# Shaping a minibinder for a DUF3253 protein

The target is a DUF3253 domain-containing protein from Cyclobacteriaceae, or possibly one domain of it. Its site consists of helical surfaces and an adjoining loop, faced by a 72-residue binder with two helices.

Target: MSISIPSDHPHILADAIMEMCRVKKGESFCPSEVVKWIYPESWYHFMEEVTTEMMKLYQSGKIEVTQNHLPIPMEGIPKGEVRIKAKF

Starting binder: MSELEKSKEKRKGVKAEIKRARRELKKEEEAARGNMSDSDREEIKAMKLRLKFLKLTLEYLERMIKELEAAQ

A model of the two together, with the target as the first chain:
Amino acid sequence: MSISIPSDHPHILADAIMEMCRVKKGESFCPSEVVKWIYPESWYHFMEEVTTEMMKLYQSGKIEVTQNHLPIPMEGIPKGEVRIKAKF
Amino acid sequence: MSELEKSKEKRKGVKAEIKRARRELKKEEEAARGNMSDSDREEIKAMKLRLKFLKLTLEYLERMIKELEAAQ
């Protein structure tokens, strides 16, 4: 396969998630808030990528991710809206 | 829509957003000239960081588009 995916865009969204954790001071937020902050006119184009980066951060223990106030599974893609929260 | 077409659409949007973000940042810096509060500093810091993320996104998209075109 001649196409490769550059690896540095995932770092961009991961950094953006962590920055929002800092700004929110421990309050929860949706992954859509991250991409709406950066790309207010085209945020939906980036939802898949921000969700993927959210899961990587969650799996590495850097953030908490919940749905209906319960931790989501560590594997798979969550269905529906989730909340991200800084891990203290 | 093909992956190439999706990436070109993203690039177009990101370029427009960079242009808007630069204008807004310049306006905020000029409005705060000579009397910058802590709130002004935090707002300008956030705007600069957002602009950094936008520029990095554009660089990523330009590389992805180049690779996708080369694969045609």

All structures and effects here come from computer prediction, and real binding may differ. Mutations are always in the binder, and each step modifies the current lead, the best design so far.

## Near target His9 and Tyr39

What do K26S, Y60M and M64R do, given that only binder Tyr60 has a steady contact, with target His9? Predicted affinity is higher, and this becomes the current lead. Met60 rests on target Pro10, while the other two remain free. The contacts do not explain the gain.

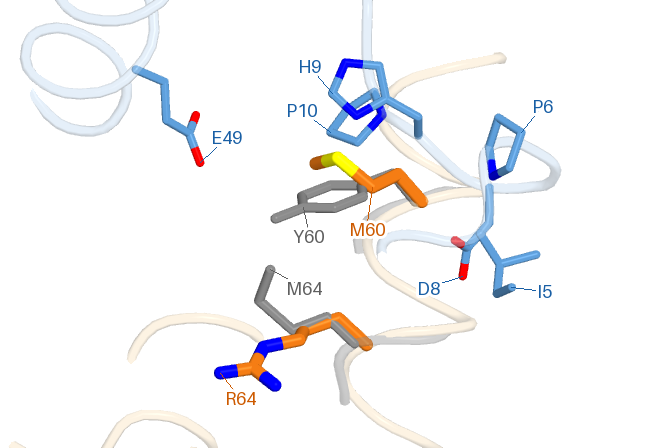
Y60M and M64R near target His9 and Pro10, with old side chains gray, new ones orange and target residues blue. Here and below, any dashes link polar atoms that lie close in one sampled model; the discussion ignores those that don't recur across predictions.

Binder Arg20 lies against target Glu41, Leu54 covers target Ile38 and Tyr39, and Arg63 now has no steady partner. What follows from R20K, L54F and R63H? Predicted affinity is far lower, with no reliable placement of the binder. A ring may be too bulky at 54, though no mutation is isolated.

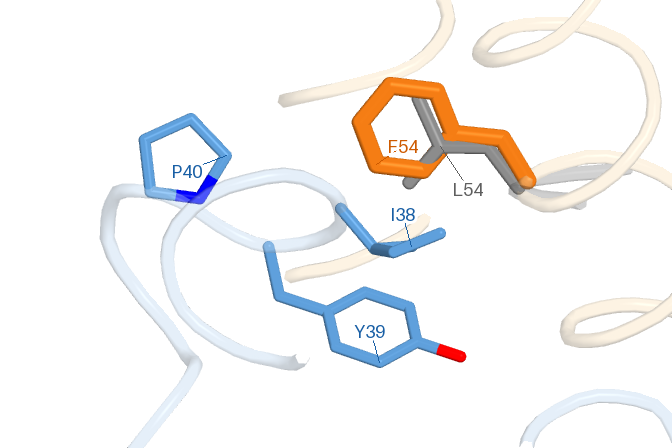
L54F beside target Ile38, Tyr39 and Pro40.

Binder Lys10 lies along target His45 and Phe46 and pairs with Glu49. Binder Thr57 hydrogen-bonds to target Tyr39 and touches Phe46, while Glu67 is free. How do K10R, R20L, T57I and E67Y fare? The variant is predicted to bind far more weakly, and its position is uncertain. Isoleucine lacks threonine's hydroxyl, one plausible cause.

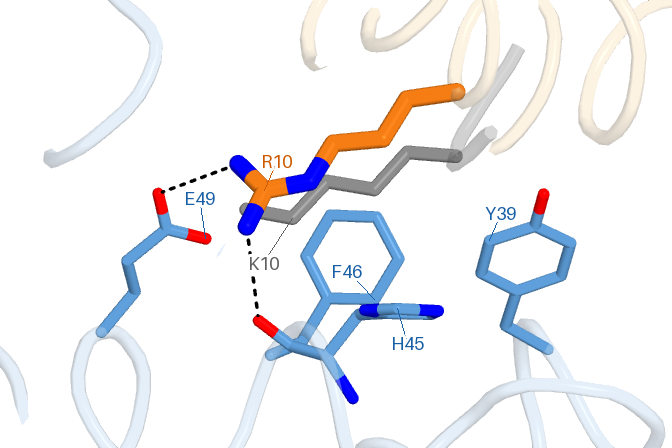
K10R near target His45, Phe46 and Glu49.

What if L54F, over target Ile38, comes with R63Y and E67D at two free positions? Predicted affinity is much lower, again without a dependable complex. The recurrence strengthens the suspicion of crowding at 54.

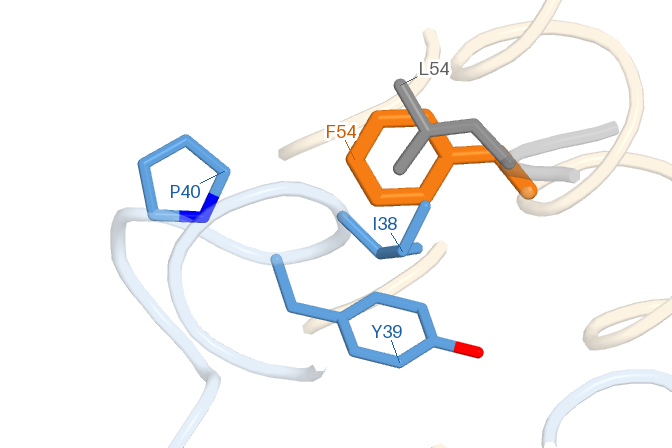
L54F with target Ile38, Tyr39 and Pro40.

## Around the target's Tyr39–Ser42 loop

Binder Glu17 rests on target Tyr39 and Pro40 and hydrogen-bonds to the Glu41 backbone. What comes of K10S, E17N and R20H? Predicted affinity falls steeply. The binder shifts, Ser10 and His20 have no steady partners, and Asn17 only grazes target Pro40. The first helix probably loses too many supports together.

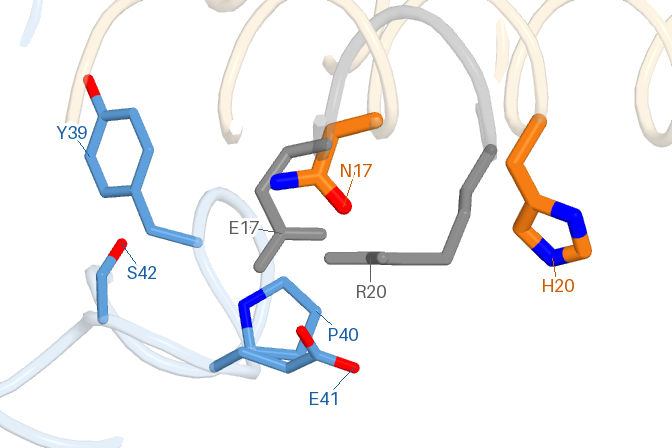
E17N and R20H along target Tyr39 to Ser42.

Binder Ala46 just brushes target Trp37. How does A46R work with E17K and R20I, opposite the loop? The design is predicted to bind much more weakly. Arg46 reaches target Trp37 and Lys17 touches Glu41, but the binder moves and its Lys10 loses its contacts. Lysine cannot accept a hydrogen bond as glutamate can, which may unsettle the loop contact.

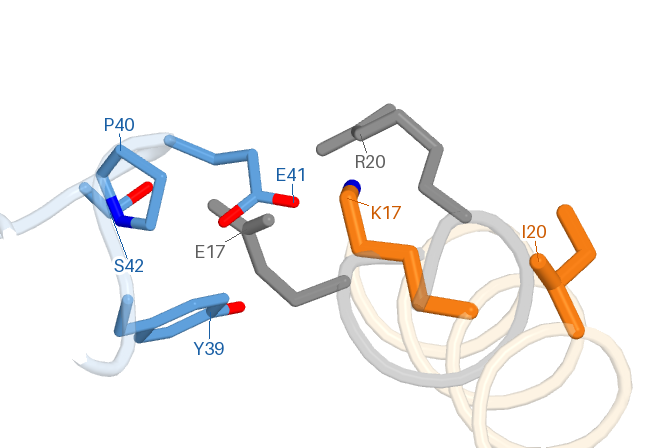
E17K and R20I facing target Pro40, Glu41 and Ser42.

Binder Phe53 spans target Ile12, Asp15, Ala16, Trp37 and Ile38. What is the effect of K10R, F53H and L54N? Predicted affinity is far lower. Arg10 keeps lysine's partners, and both it and Asn54 hydrogen-bond to the target backbone, but His53 retains only target Ile38. The smaller, more polar ring probably covers this largely nonpolar patch poorly.

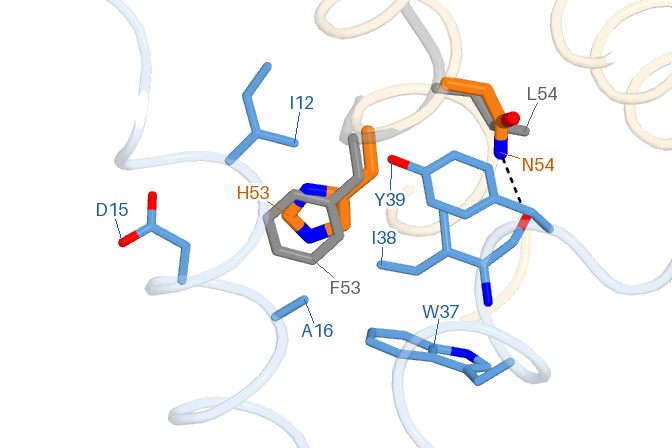
F53H and L54N near target Ile12, Trp37 and Ile38.

## Across target Ile12, Trp37 and Phe46

Binder Leu56 leans on target Ile12, and neighbouring Thr57 bonds to target Tyr39. What do A46V, L56K, T57E and E67S bring? They bring much lower predicted affinity. Val46 meets target Trp37, but Lys56 leaves Ile12. Glu57 keeps the hydrogen bond yet sits near target Glu49, where like charges probably repel.

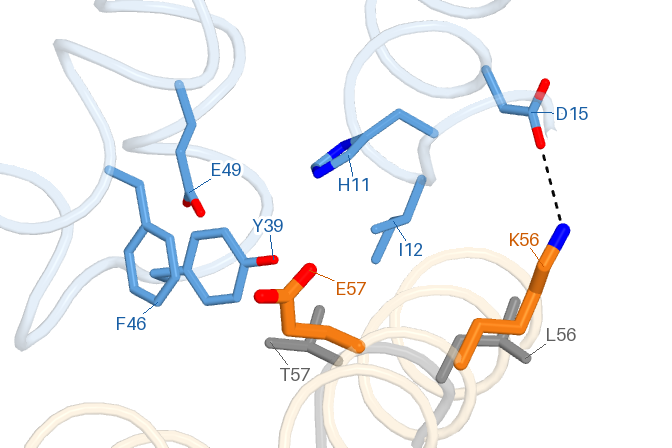
T57E and L56K near target Ile12, Tyr39 and Glu49.

Binder Val14 touches target Tyr39 and Phe46, while Arg50 lies along target Trp37, Ile38 and Pro40, bonding to the backbone of the first two. What happens with V14M, R50W and R63H? Predicted affinity drops sharply, and no convincing arrangement emerges. Either methionine or the rigid tryptophan could obstruct the fit.

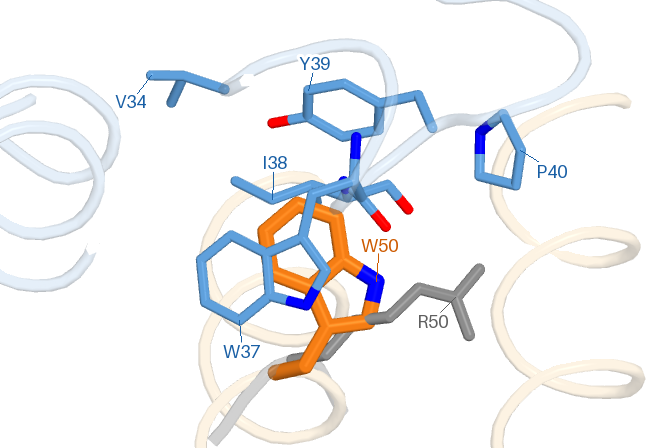
R50W, overlaid on the lead's pose, near target Trp37, Ile38 and Pro40.

How do L54M, L56V and T57L alter the stretch facing target Ile12, Ile38 and Tyr39? The variant is predicted to bind far more weakly, with no trustworthy placement. As with T57I, the hydroxyl that bonds to target Tyr39 is gone, though the neighbours may share the blame.

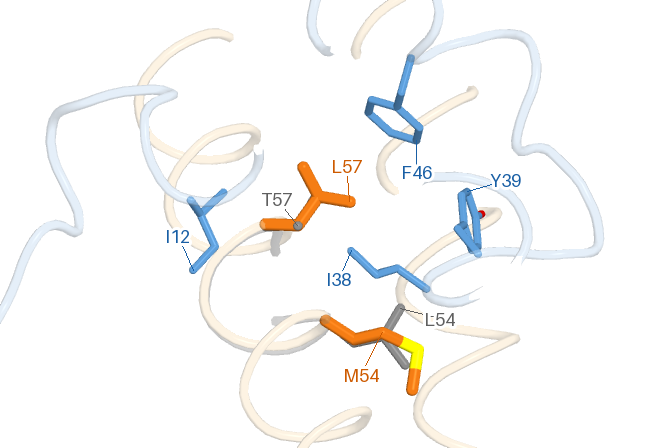
T57L and L54M near target Ile38, Tyr39 and Phe46.

Binder Glu9 skims target His45, beside Lys10 and its salt bridge. What results from E9T, K10V, R20H and E67M? Predicted affinity is about the same, so the current lead stays. Val10 still touches target His45 and Phe46, and the other three have no steady contacts. The salt bridge and Arg20 thus appear dispensable here.

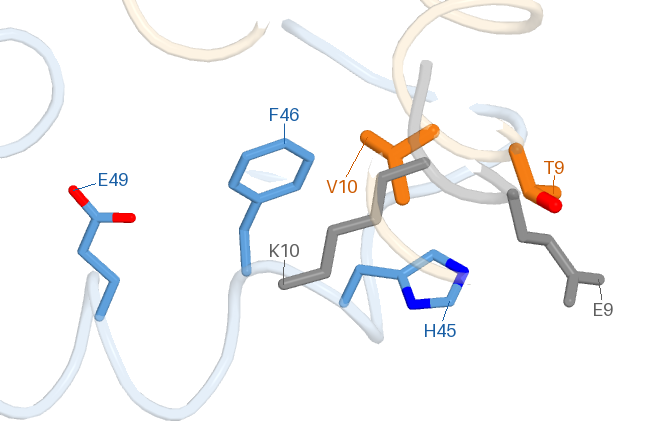
K10V and E9T near target His45, Phe46 and Glu49.

Binder Glu17, Arg20 and Arg50 all border the target loop. Where do E17L, R20G and R50T lead? Predicted affinity is much lower, and the complex is poorly defined. Leucine cannot make glutamate's hydrogen bond, threonine has little reach, and glycine may loosen the helix.

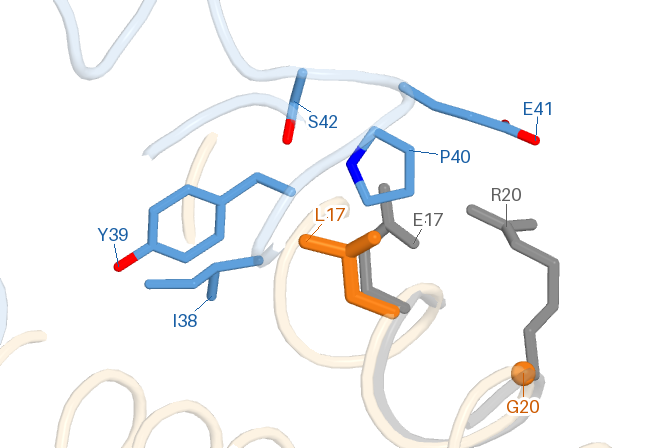
E17L and R20G, overlaid on the lead's pose, along target Ile38 to Ser42.

## From target Ile12 to Ile38

With binder Phe53 and Leu56 both on target Ile12, what do F53L, L56N and E67Y do? The design is predicted to bind more weakly. Asn56 keeps target Ile12 and Tyr67 finds Pro6, but Leu53 loses Asp15. Leucine probably fills the patch less fully than a ring.

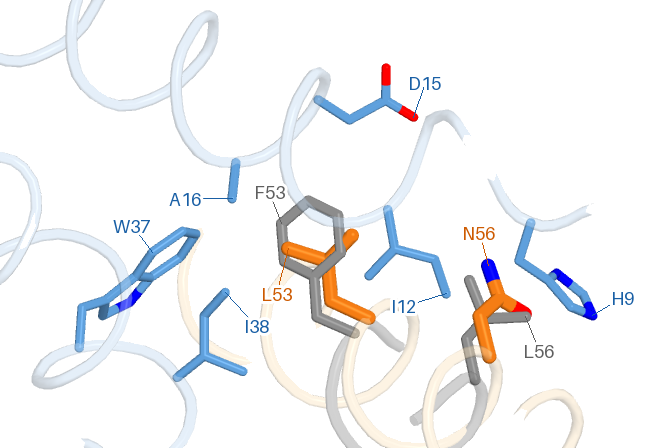
F53L and L56N near target Ile12, Asp15 and Trp37.

Binder Leu49 rests on target Glu19 and Trp37. What about L49D with F53L and L56Y? Predicted affinity is far lower. The binder shifts, leaving Asp49 barely on target Ile3, Leu53 on Ile5 and Ile12, and Tyr56 on His9 and Ile12. Repulsion from target Glu19 may drive the move.

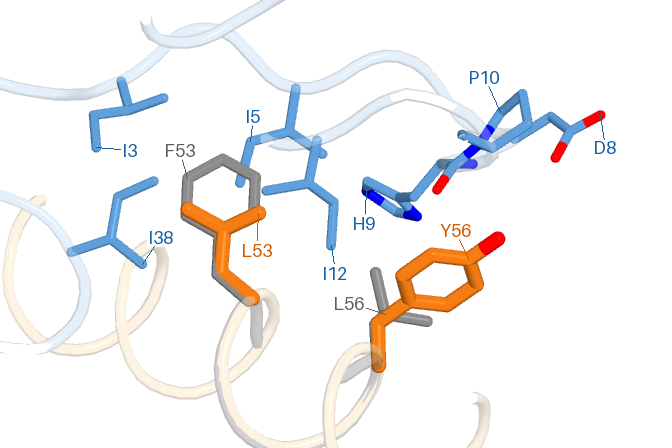
F53L and L56Y, with the old binder overlaid on the new pose, near target Ile5, His9 and Ile12.

Binder Ser7 is free, Glu17 meets the loop, and Ala46 and Phe53 face target Trp37. What is the outcome of S7N, E17D, A46W and F53Y? Predicted affinity is higher, making this the current lead. Trp46 covers target Met20, Val23 and Trp37, and Tyr53 adds a hydrogen bond to target Asp15. Asp17 bonds to target Ser42 despite the nearby charge of Glu41, and Asn7 stays free. These additions apparently outweigh the loss of binder Arg50's backbone bonds, though none can be credited alone.

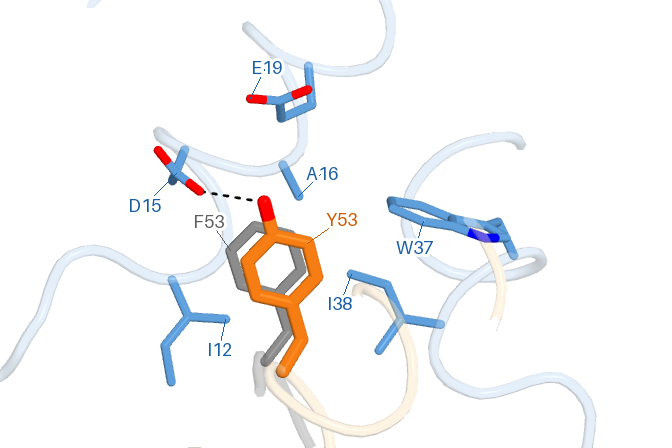
F53Y among target Ile12, Asp15, Trp37 and Ile38.

Binder Glu9 and Ala16 graze target His45 and Glu41 respectively, while Leu49 and Tyr53 flank target Trp37. How do E9Q, A16V, L49S and Y53F compare? Predicted affinity is essentially unchanged, and the mutations are not kept. Val16 meets target Glu41, Ser49 retains Trp37, and binder Arg50 regains its backbone bonds. Phe53 covers the patch, suggesting that the ring matters more than the hydroxyl.

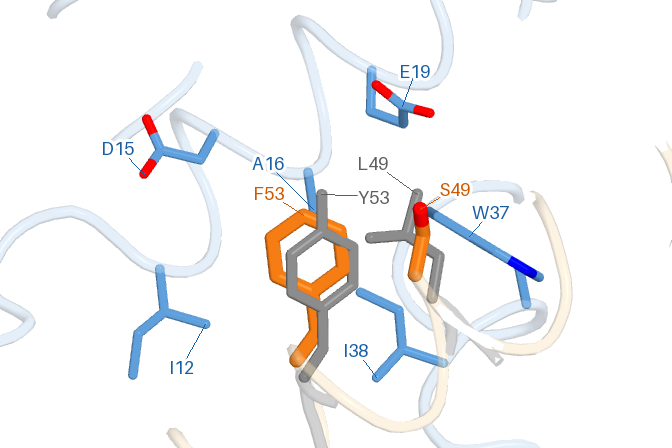
Y53F and L49S near target Asp15, Glu19 and Trp37.

Binder Arg50 touches target Trp37 and Ile38, Tyr53 bonds to target Asp15, and Leu56 sits on target Ile12. What do R50K, Y53L and L56D yield? Predicted affinity is lower. Lys50 and Asp56 keep their partners, but Leu53 loses target Asp15, again suggesting that a ring fits better.

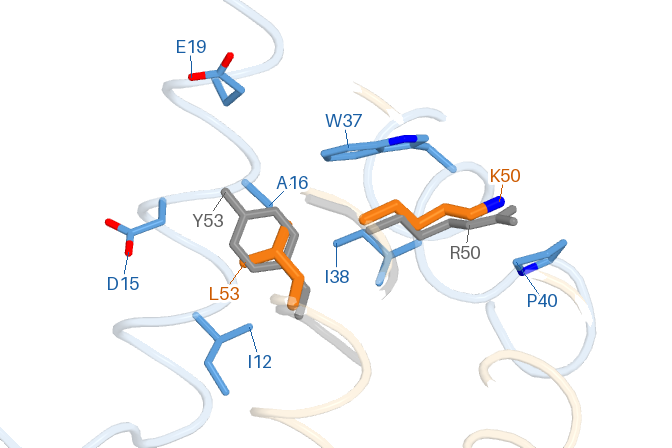
Y53L and R50K near target Asp15, Trp37 and Ile38.

What if R50K and L56D come instead with L54A, trimming the leucine over target Ile38 and Tyr39? This variant is predicted to bind more tightly and becomes the current lead. Ala54 barely reaches those residues, Lys50 keeps target Trp37, and Asp56 keeps Ile12. Binder Arg20 gains target Pro40, while Tyr53 loses its hydrogen bond. Retaining the ring and making room at 54 may both help, but the contacts do not clearly explain the gain.

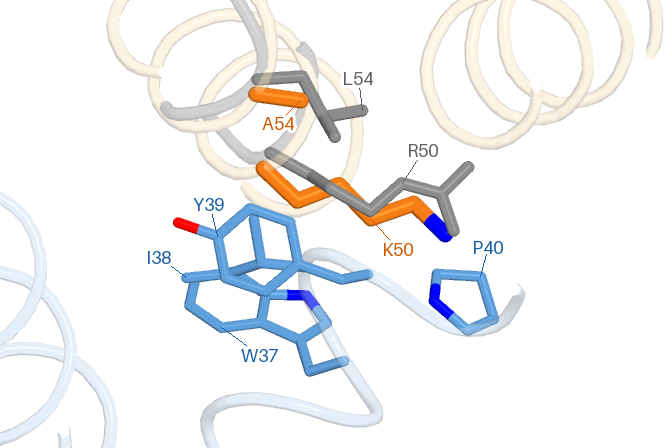
R50K and L54A beside target Trp37, Ile38 and Tyr39.

## What the target wants

The best design combines K26S, Y60M and M64R with S7N, E17D, A46W and F53Y, then R50K, L54A and L56D. It is predicted to bind far more tightly than the start, with a confidently modelled interface.

Final binder: MSELEKNKEKRKGVKADIKRARRELSKEEEAARGNMSDSDREEIKWMKLKLKYAKDTLEMLERRIKELEAAQ

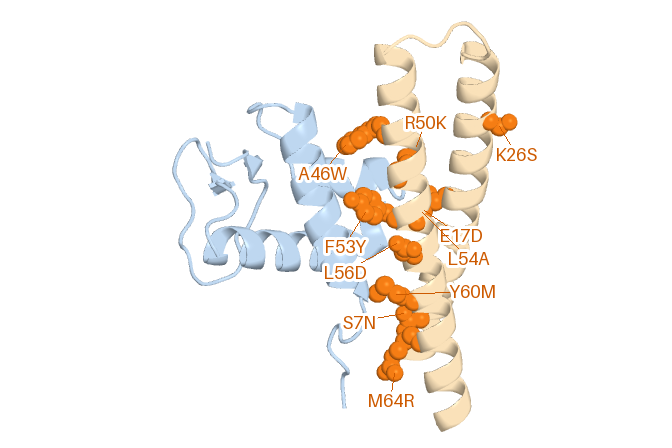
The final complex, with the target pale blue, the binder pale orange and side chains changed from the start as orange spheres.

The predictions favor a broad ring, tyrosine or phenylalanine, at binder position 53, spanning target Ile12 to Ile38. They also favor tryptophan at 46 over target Met20, Val23 and Trp37, an acid at 17 to hydrogen-bond to the loop, and threonine at 57 for target Tyr39. Valine at 14 and lysine or valine at 10 cover target Phe46. Position 50 suits lysine or arginine, 54 alanine or leucine, and 56 leucine or aspartate.

The predictions disfavor leucine or histidine at 53, phenylalanine at 54, nonpolar replacements at 57, and acids at 49 or 57, near the target's glutamates. Because the mutations came in groups, each preference remains an inference.